Engineer: The target is an HTH deoR-type domain-containing protein from the DPANN group: MEYEEKLNERQQIALNYLSKHKKIKREEYAKMFKCSTKTAFNDLNDLVKKGVLNRMGKTGRYTYYTLKFNVQSNVQSNVQ

The starting nanobody is: QVQLQESGGGLEQPGGSLRLSCATSGVLFVVLRVGWYRQAPGKQRELVATFRLSGKTDYADFVEGRFTISRDNAKNTVYLQMNGLRPEDTAVYYCHALVLLILSRRNANYWGQGTQVTVSS

The predicted pose of the binder on its target:
């Protein structure tokens, strides 16, 4: 009943990957999960729609995705 | 670890307004749902308003259009604008977040310590 409020397993793993590698392309996502480029596109753009990722770069093969700032810590006051 | 800090409570007259704020901080999490609950003395904690990850908002029936939830993603802050305050709105208001912790891939619930809203009778 709350499925639209969950991220699927591929998406969760991709976010972990992005915390370490900064960006990902649709084709890299598809290769990582052995899924179609259509599935990769749908997964990544769902994350963009939900405000989790930014879609960056030019069209086509130059498109890449990064974590949006609101997924990162804004913790300058917490470093003590 | 995720931290929630509420502010903006206080004493108001009937018909008055308050704006509650909830600042979120921490590392590597996605907010799946965030919002406000309230608890009056002798009553159970009840939902007031939420934002979902999809951007959908939900309001309890008793809000009757008087309160508006909003957020400022640049500040990682969620607001509850409370207009038309009534004595029955007197309660401690709590910020709540359901988050996905990115590294562990686990959901976790976080609550603030609450802020008192008092509306004179």
């Amino acid at each position: 009943m709350e499925y639209e409020e969950k991220l699927n397993e591929r998406q969760q793993i991709a976010l972990n990957y992005l915390s370490k590698h900064k960006k990902i392309k649709r084709e890299e996502y598809a290769k990582m999960f052995k899924c179609s480029t259509k599935t990769a596109f749908n997964d990544l753009n769902d994350l963009v729609k939900k405000g989790v990722l930014n879609r960056m770069g030019k069209t086509g093969r130059y498109t890449y995705y990064t974590l949006k700032f609101n997924v990162q810590s804004n913790v300058q006051s917490n470093v003590q | 670890q995720v931290q929630l800090q509420e502010s903006g409570g206080g004493l108001e007259q009937p018909g008055g307004s308050l704006r509650l704020s909830c600042a979120t901080s921490g590392v590597l999490f996605v907010v799946l749902r965030v919002g406000w609950y309230r608890q009056a003395p002798g009553k159970q904690r009840e939902l007031v308003a939420t934002f979902r990850l999809s951007g959908k908002t939900d309001y309890a029936d008793f809000v009757e259009g008087r309160f508006t939830i909003s957020r400022d993603n640049a500040k990682n802050t969620v607001y509850l604008q409370m207009n038309g305050l009534r004595p029955e709105d007197t309660a401690v208001y709590y910020c709540h977040a359901l988050v996905l912790l990115i590294l562990s891939r686990r959901n976790a619930n976080y609550w603030g310590q609450g802020t008192q809203v008092t509306v004179s009778s």

How does it sit?

Analyst: Structures and outcomes here all come from computation, not from experiment. Numbering is sequential along each chain. In CDR1, Leu28 rests on target Ser19, and Val30 on target Val52 and Val71. In CDR2, Leu53 lies against target Lys50, while Ser54 hydrogen-bonds to target Glu5. CDR3 covers the target helix around Gln12 to Asn16 with Leu100, Ile102, Leu103 and Arg105, which also forms a salt bridge with target Glu9.

Engineer: What does L53E/S54G do in CDR2?

Analyst: It ranks far lower, with no reliable pose. Glutamate might seem a partner for target Lys50, but it replaces greasy packing with a charge close to target Glu5. Glycine also removes the hydroxyl available to bond with Glu5.

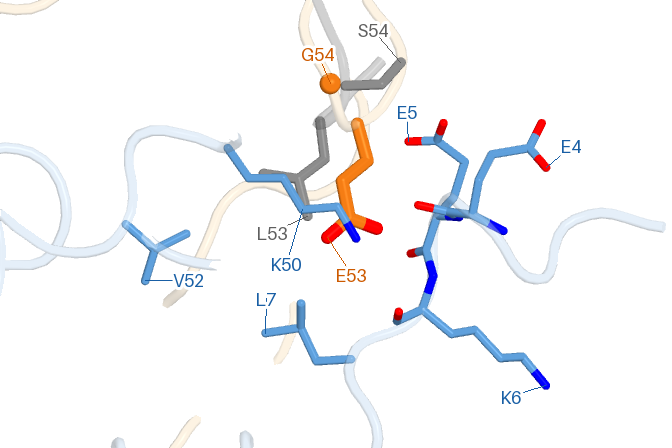
L53E/S54G on the earlier pose near target Glu5 and Lys50, with old side chains gray, new ones orange and target residues blue. These views use one predicted model apiece and draw its polar contacts as dashes; a bond that most other predictions lack is treated as absent in the text.

Engineer: And V30F/S54Y?

Analyst: Predicted binding is much weaker, and the placement becomes uncertain. Both mutations put rings where small side chains meet the target, so crowding is plausible, at target Val52 and Val71 or at Glu5.

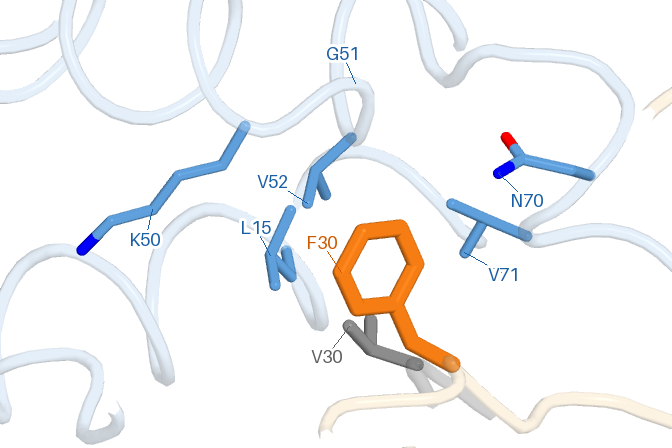
V30F on the earlier pose, beside target Val52 and Val71.

Engineer: What about G26L/L53K?

Analyst: This candidate scores far below the start and finds no dependable pose. CDR1's Gly26 only grazes target Gln72, but leucine restricts the loop's backbone. Lysine at 53 may be repelled by target Lys50.

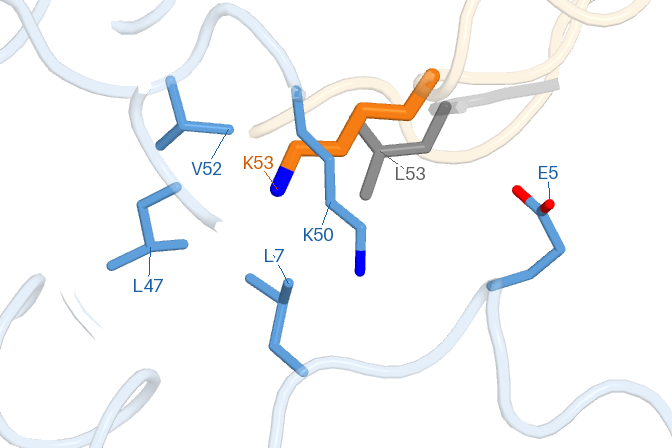
L53K on the earlier pose, near target Glu5 and Lys50.

Engineer: How does V27A/F29E/I102L/R105N fare?

Analyst: It is predicted to be strongly deleterious, leaving the docking unresolved. CDR1's Val27 and Phe29 have little target contact. The likelier costs are in CDR3: reshaping Ile102 against target Leu15, Asn16 and Val71, and giving up Arg105's packing and salt bridge.

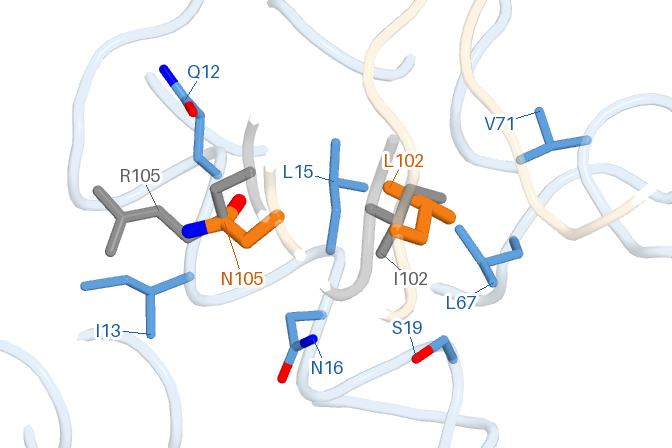
I102L/R105N with target Gln12, Ile13, Leu15 and Asn16.

Engineer: And G26D/R52S/S54A/R105Y?

Analyst: It also ranks far lower, without a trustworthy pose. Alanine lacks Ser54's hydroxyl, tyrosine cannot form a salt bridge with target Glu9, and CDR2 loses a positive charge near target Glu5. The cause can't be isolated.

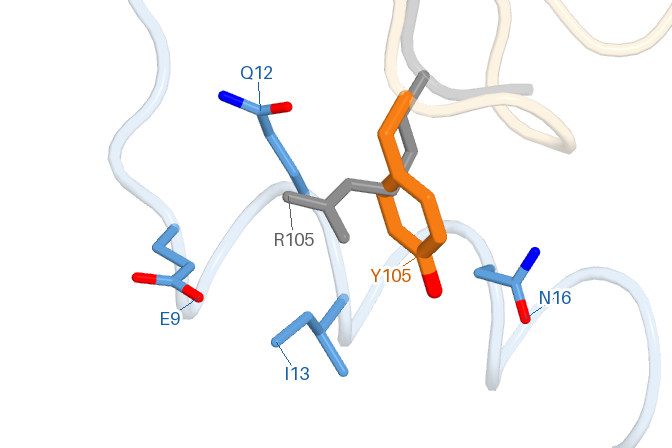
R105Y with target Glu9, Gln12 and Ile13.

Engineer: What happens with R52V/D58N in CDR2?

Analyst: It is predicted to bind much more tightly and becomes the best design so far. The mutated residues explain little directly: binder Val52 brushes target Tyr3 and Glu5, and Asn58 brushes Glu2. Removing aspartate may ease repulsion from this acidic stretch. The pose also shifts, so Gly26 and Leu28 form backbone hydrogen bonds with target Asn74 and Val71. Leu28 gains packing on target Gln72, while Ile102 loses it on Asn16.

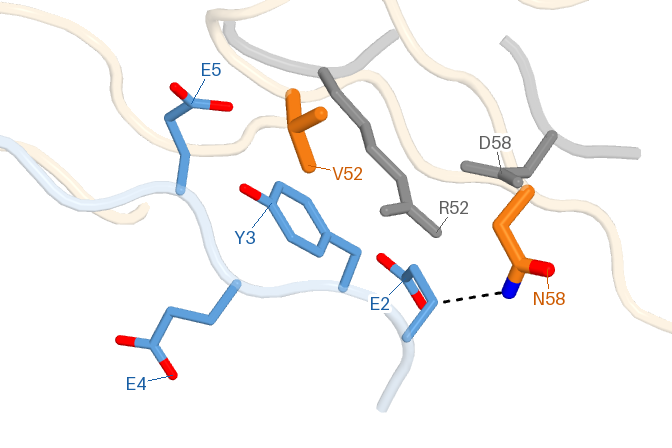
R52V/D58N beside target Glu2, Tyr3, Glu4 and Glu5.

Engineer: Building on that, what does R33L/L53G/K56W/N58S do?

Analyst: It scores far below the best design so far, and no clear pose emerges. Glycine removes Leu53's packing on target Glu5, Leu7 and Lys50. Losing CDR1's Arg33 and CDR2's Lys56 also strips positive charge from a binder facing an acidic segment.

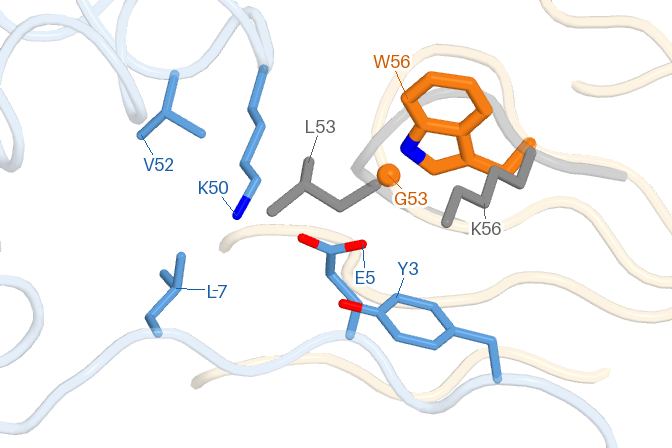
L53G/K56W on the earlier pose, near target Tyr3, Leu7 and Lys50.

Engineer: And G26L/I102Q/L103N/R105I?

Analyst: Predicted binding is far weaker, with the pose in doubt. Polar amides replace two hydrophobic CDR3 residues, including Ile102 on target Leu15, where burying an amide is probably costly. The Glu9 salt bridge becomes impossible, and Gly26 changes too.

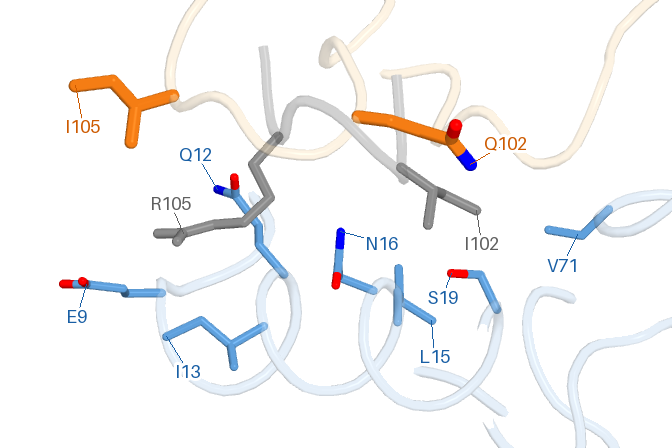
I102Q/R105I on the earlier pose, by target Glu9, Leu15 and Asn16.

Engineer: What about G26Y/L28I/L32R/V52H?

Analyst: It ranks far lower and has no credible docking. Tyrosine and branched isoleucine could distort the CDR1 backbone that bonds to target Asn74 and Val71. Arginine at 32 also brings charge near target Leu7.

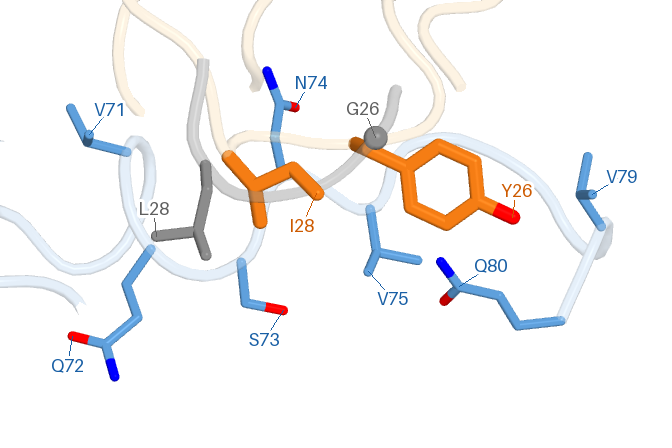
G26Y/L28I on the earlier pose, along target Val71 to Asn74.

Engineer: How about G26K/L28Y?

Analyst: The pair is predicted to be strongly deleterious, again with an uncertain pose. Both mutations add bulk where the two backbones meet, and tyrosine may not fit Leu28's spot between target Ser19 and Gln72.

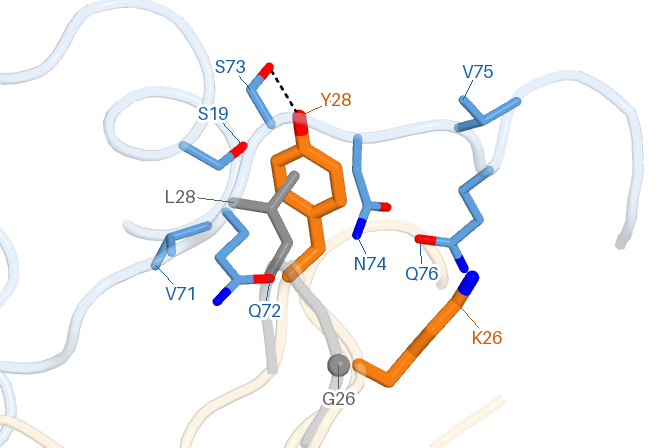
G26K/L28Y with target Ser19, Val71, Gln72 and Asn74.

Engineer: And L28A/S54T?

Analyst: It scores far below the best design so far, with no settled placement. Alanine is too short to reproduce Leu28's packing. Threonine keeps a hydroxyl, but its methyl may disturb Ser54's hydrogen bonding to target Glu5.

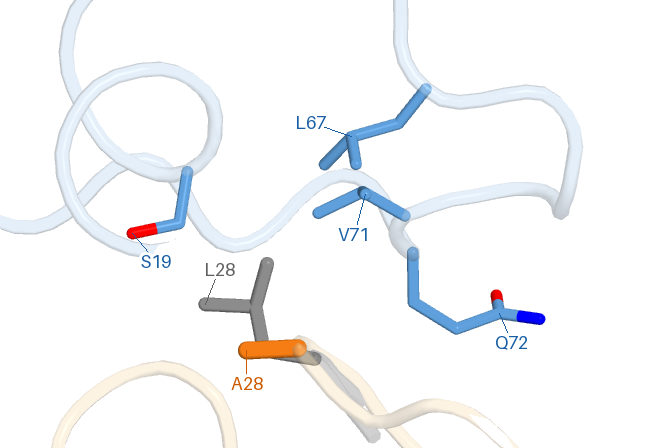
L28A with target Ser19, Val71 and Gln72.

Engineer: What does K56R/L100F do?

Analyst: It ranks higher and is carried forward. Lys56 has no stable contact, whereas arginine lies against target Tyr3. In CDR3, Leu100 packs only on target Gln12, while phenylalanine also reaches Leu7 and Leu15, although binder Leu53 lets go of Leu7. The ring seems to suit this hydrophobic patch, but either mutation could supply the gain.

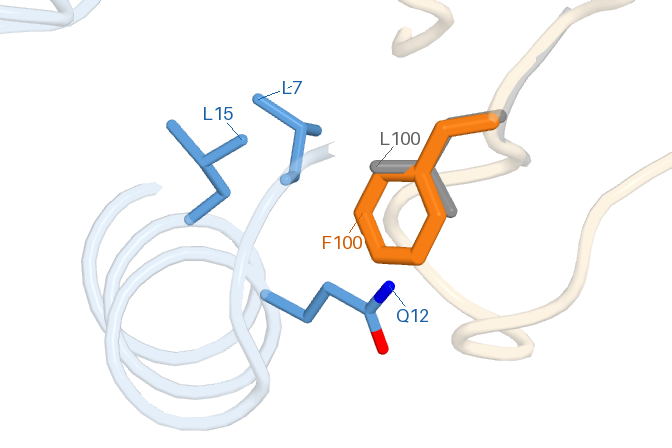
L100F with target Leu7, Gln12 and Leu15.

Engineer: From there, V30I/S54G?

Analyst: This one is predicted to bind more weakly. Ile30 adds target Leu15 and Val71 to its Val52 contact, and binder Phe29 reaches target Asn74. But Gly54 loses the hydrogen bond to target Glu5, which may outweigh the extra packing.

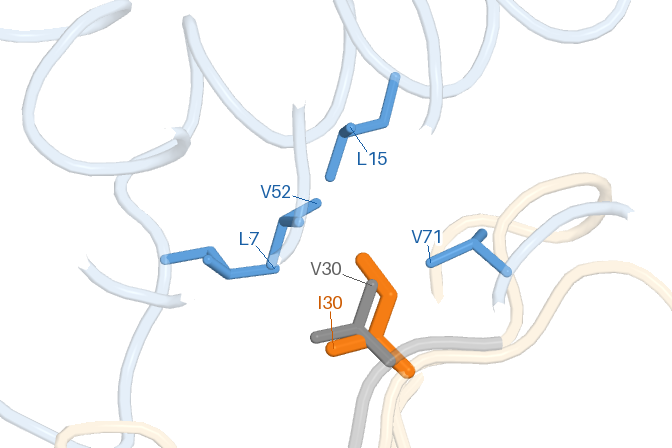
V30I with target Leu15, Val52 and Val71.

Engineer: And L98R/N107H in CDR3?

Analyst: It is predicted to be neutral, so it isn't kept. Arg98 retains leucine's packing on target Glu4 and adds a salt bridge, while His107 just skims target Gln12. An exposed ion pair may barely repay the water it displaces.

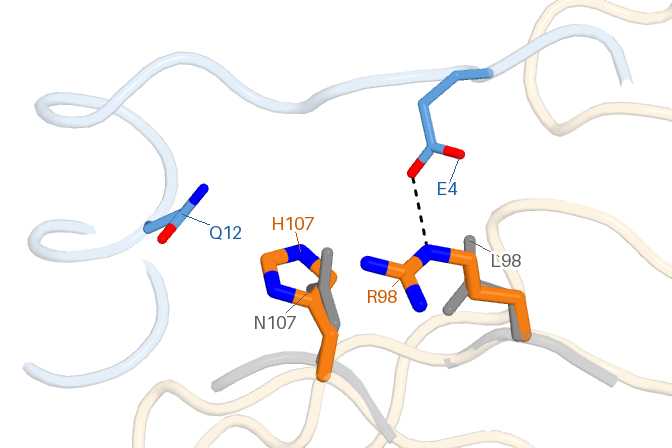
L98R/N107H with target Glu4 and Gln12.

Engineer: What about R33G/N58H?

Analyst: It ranks about level and isn't adopted. Arg33's salt bridge to target Glu2 disappears, and position 58 stays out of contact. The pose moves: binder Gly35 and Thr50 engage target Tyr3, while hydrogen bonds to target Asn70 and Asn74 break. Gains and losses apparently cancel.

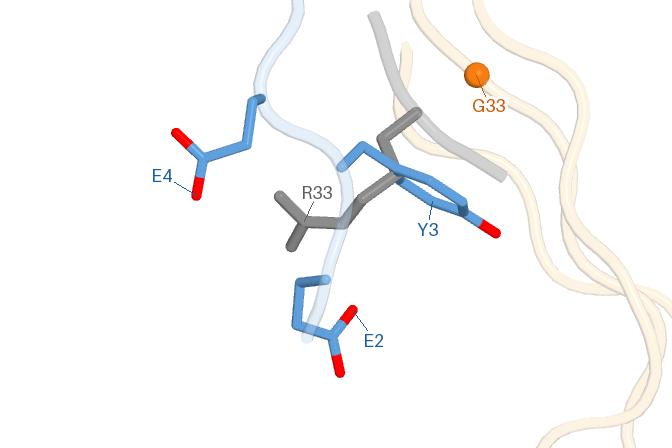
R33G with target Glu2, Tyr3 and Glu4.

Engineer: And L53E/R105N?

Analyst: Predicted binding is much weaker, and the pose is unreliable. Leu53 packs on target Glu5 and Lys50, and Arg105 by now packs on target Ile13 and Asn16 without its salt bridge. Both replacements offer less nonpolar surface, a plausible cost.

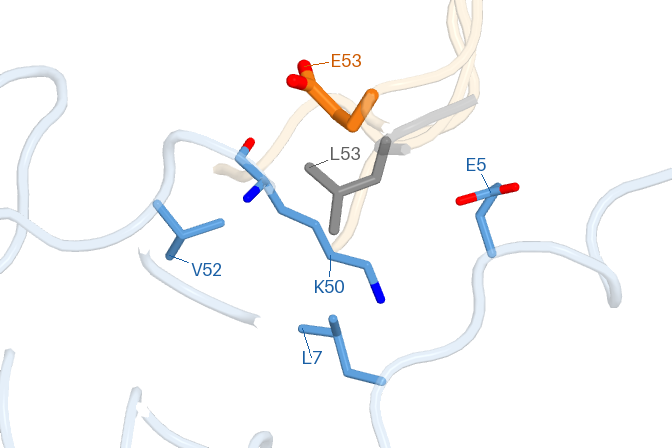
L53E with target Glu5, Leu7 and Lys50.

Engineer: How does L53I/L98R/R105L/N107H fare?

Analyst: It scores above the best design so far and replaces it. Ile53 keeps leucine's partners, while neighboring Val52 and Ser54 gain packing and hydrogen bonds, respectively, with target Glu4. Leu105 lies on target Gln12 and Asn16, though Phe100 loses target Leu7. Arg98 makes no lasting contact and His107 hardly any. Since that pair was neutral alone, Ile53 or Leu105 probably supplies the gain.

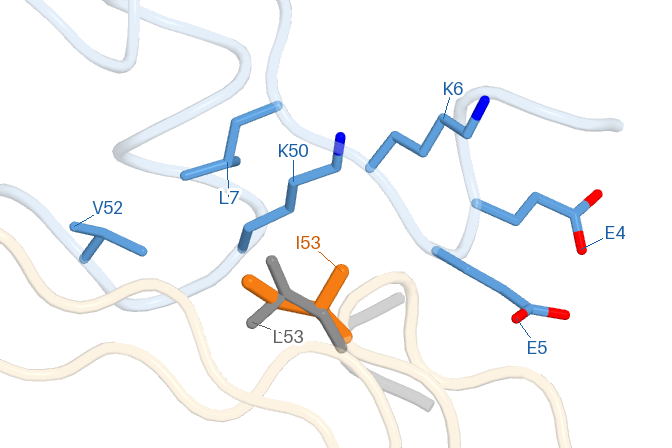
L53I with target Glu4, Glu5 and Lys50.

Engineer: What does V52G/L105R do to that?

Analyst: It ranks far lower. Arg105 regains the salt bridge to target Glu9, but glycine gives up binder Val52's packing on target Glu4 and Glu5. The pose shifts, and despite some new contacts, Leu28 loses its packing and its backbone bond to target Val71. The restored bridge evidently doesn't compensate.

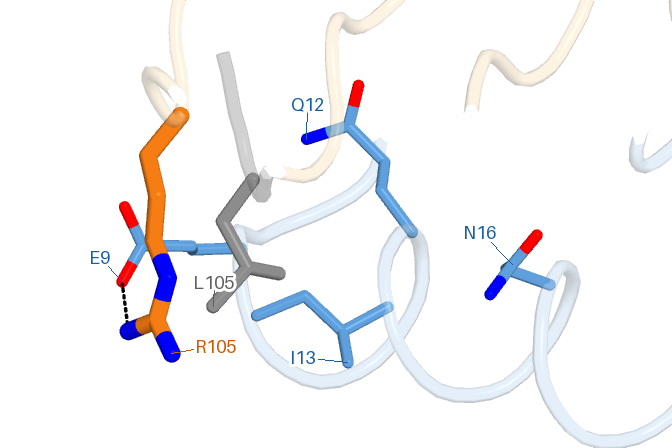
L105R with target Glu9, Gln12, Ile13 and Asn16.

Engineer: And V52Y/H107N?

Analyst: Predicted binding is about unchanged, so neither mutation is kept. Tyr52 packs on target Glu5 but not Glu4, and Ser54 likewise moves its hydrogen bonding from Glu4 to Glu5. Position 107 remains marginal. Position 52 thus appears to tolerate a ring.

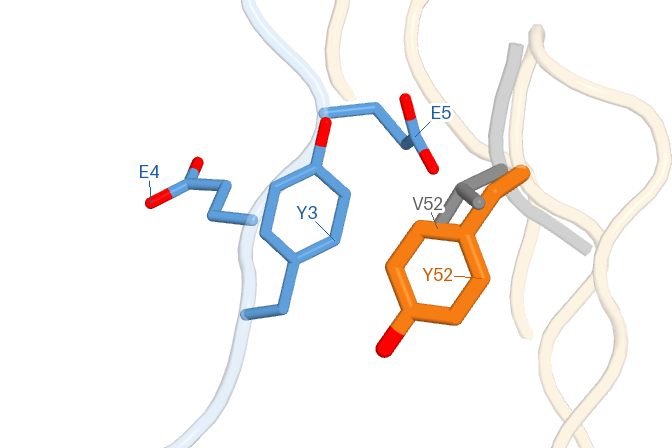
V52Y with target Tyr3, Glu4 and Glu5.

Engineer: Which design comes out on top?

Analyst: The one carrying R52V/L53I/K56R/D58N/L98R/L100F/R105L/N107H, which ranks far above the start and has a confidently predicted interface: QVQLQESGGGLEQPGGSLRLSCATSGVLFVVLRVGWYRQAPGKQRELVATFVISGRTNYADFVEGRFTISRDNAKNTVYLQMNGLRPEDTAVYYCHARVFLILSLRHANYWGQGTQVTVSS

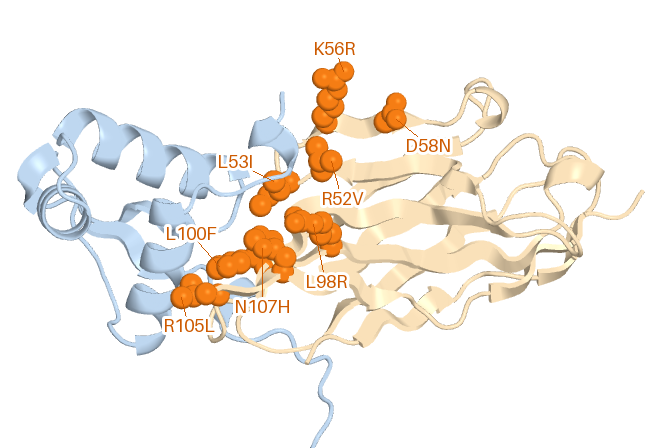
The final complex, with the target pale blue, the binder pale orange and side chains that differ from the start as orange spheres.

Engineer: So what does this target want from a binder?

Analyst: The predictions favor three contact regions. In CDR1, Gly26 and Leu28 pair their backbones with target Asn74 and Val71, and the leucine packs on Ser19 and Gln72. Framework residues Thr24, Asn73 and Asn76 add support.

Against the target's acidic N-terminal segment, they favor an uncharged packing residue at 52, such as valine or tyrosine, an aliphatic one at 53, and serine at 54 for hydrogen bonding. Arg33 and Arg56 form salt bridges with target Glu5 and Glu4, though Arg33 appears replaceable.

On the helix carrying target Gln12, Leu15 and Asn16, they favor hydrophobic CDR3 side chains: Phe100, Ile102 and Leu105, with backbone bonds from 102 and 103 to Asn16.

They disfavor replacing Gly26, Leu28 or Ser54, charge at 53, glycine at 52 or 53, and small polar residues on CDR3's contact face. These warnings come from combined mutations, so individual blame is uncertain. An added salt bridge is not enough by itself to raise a design's predicted binding.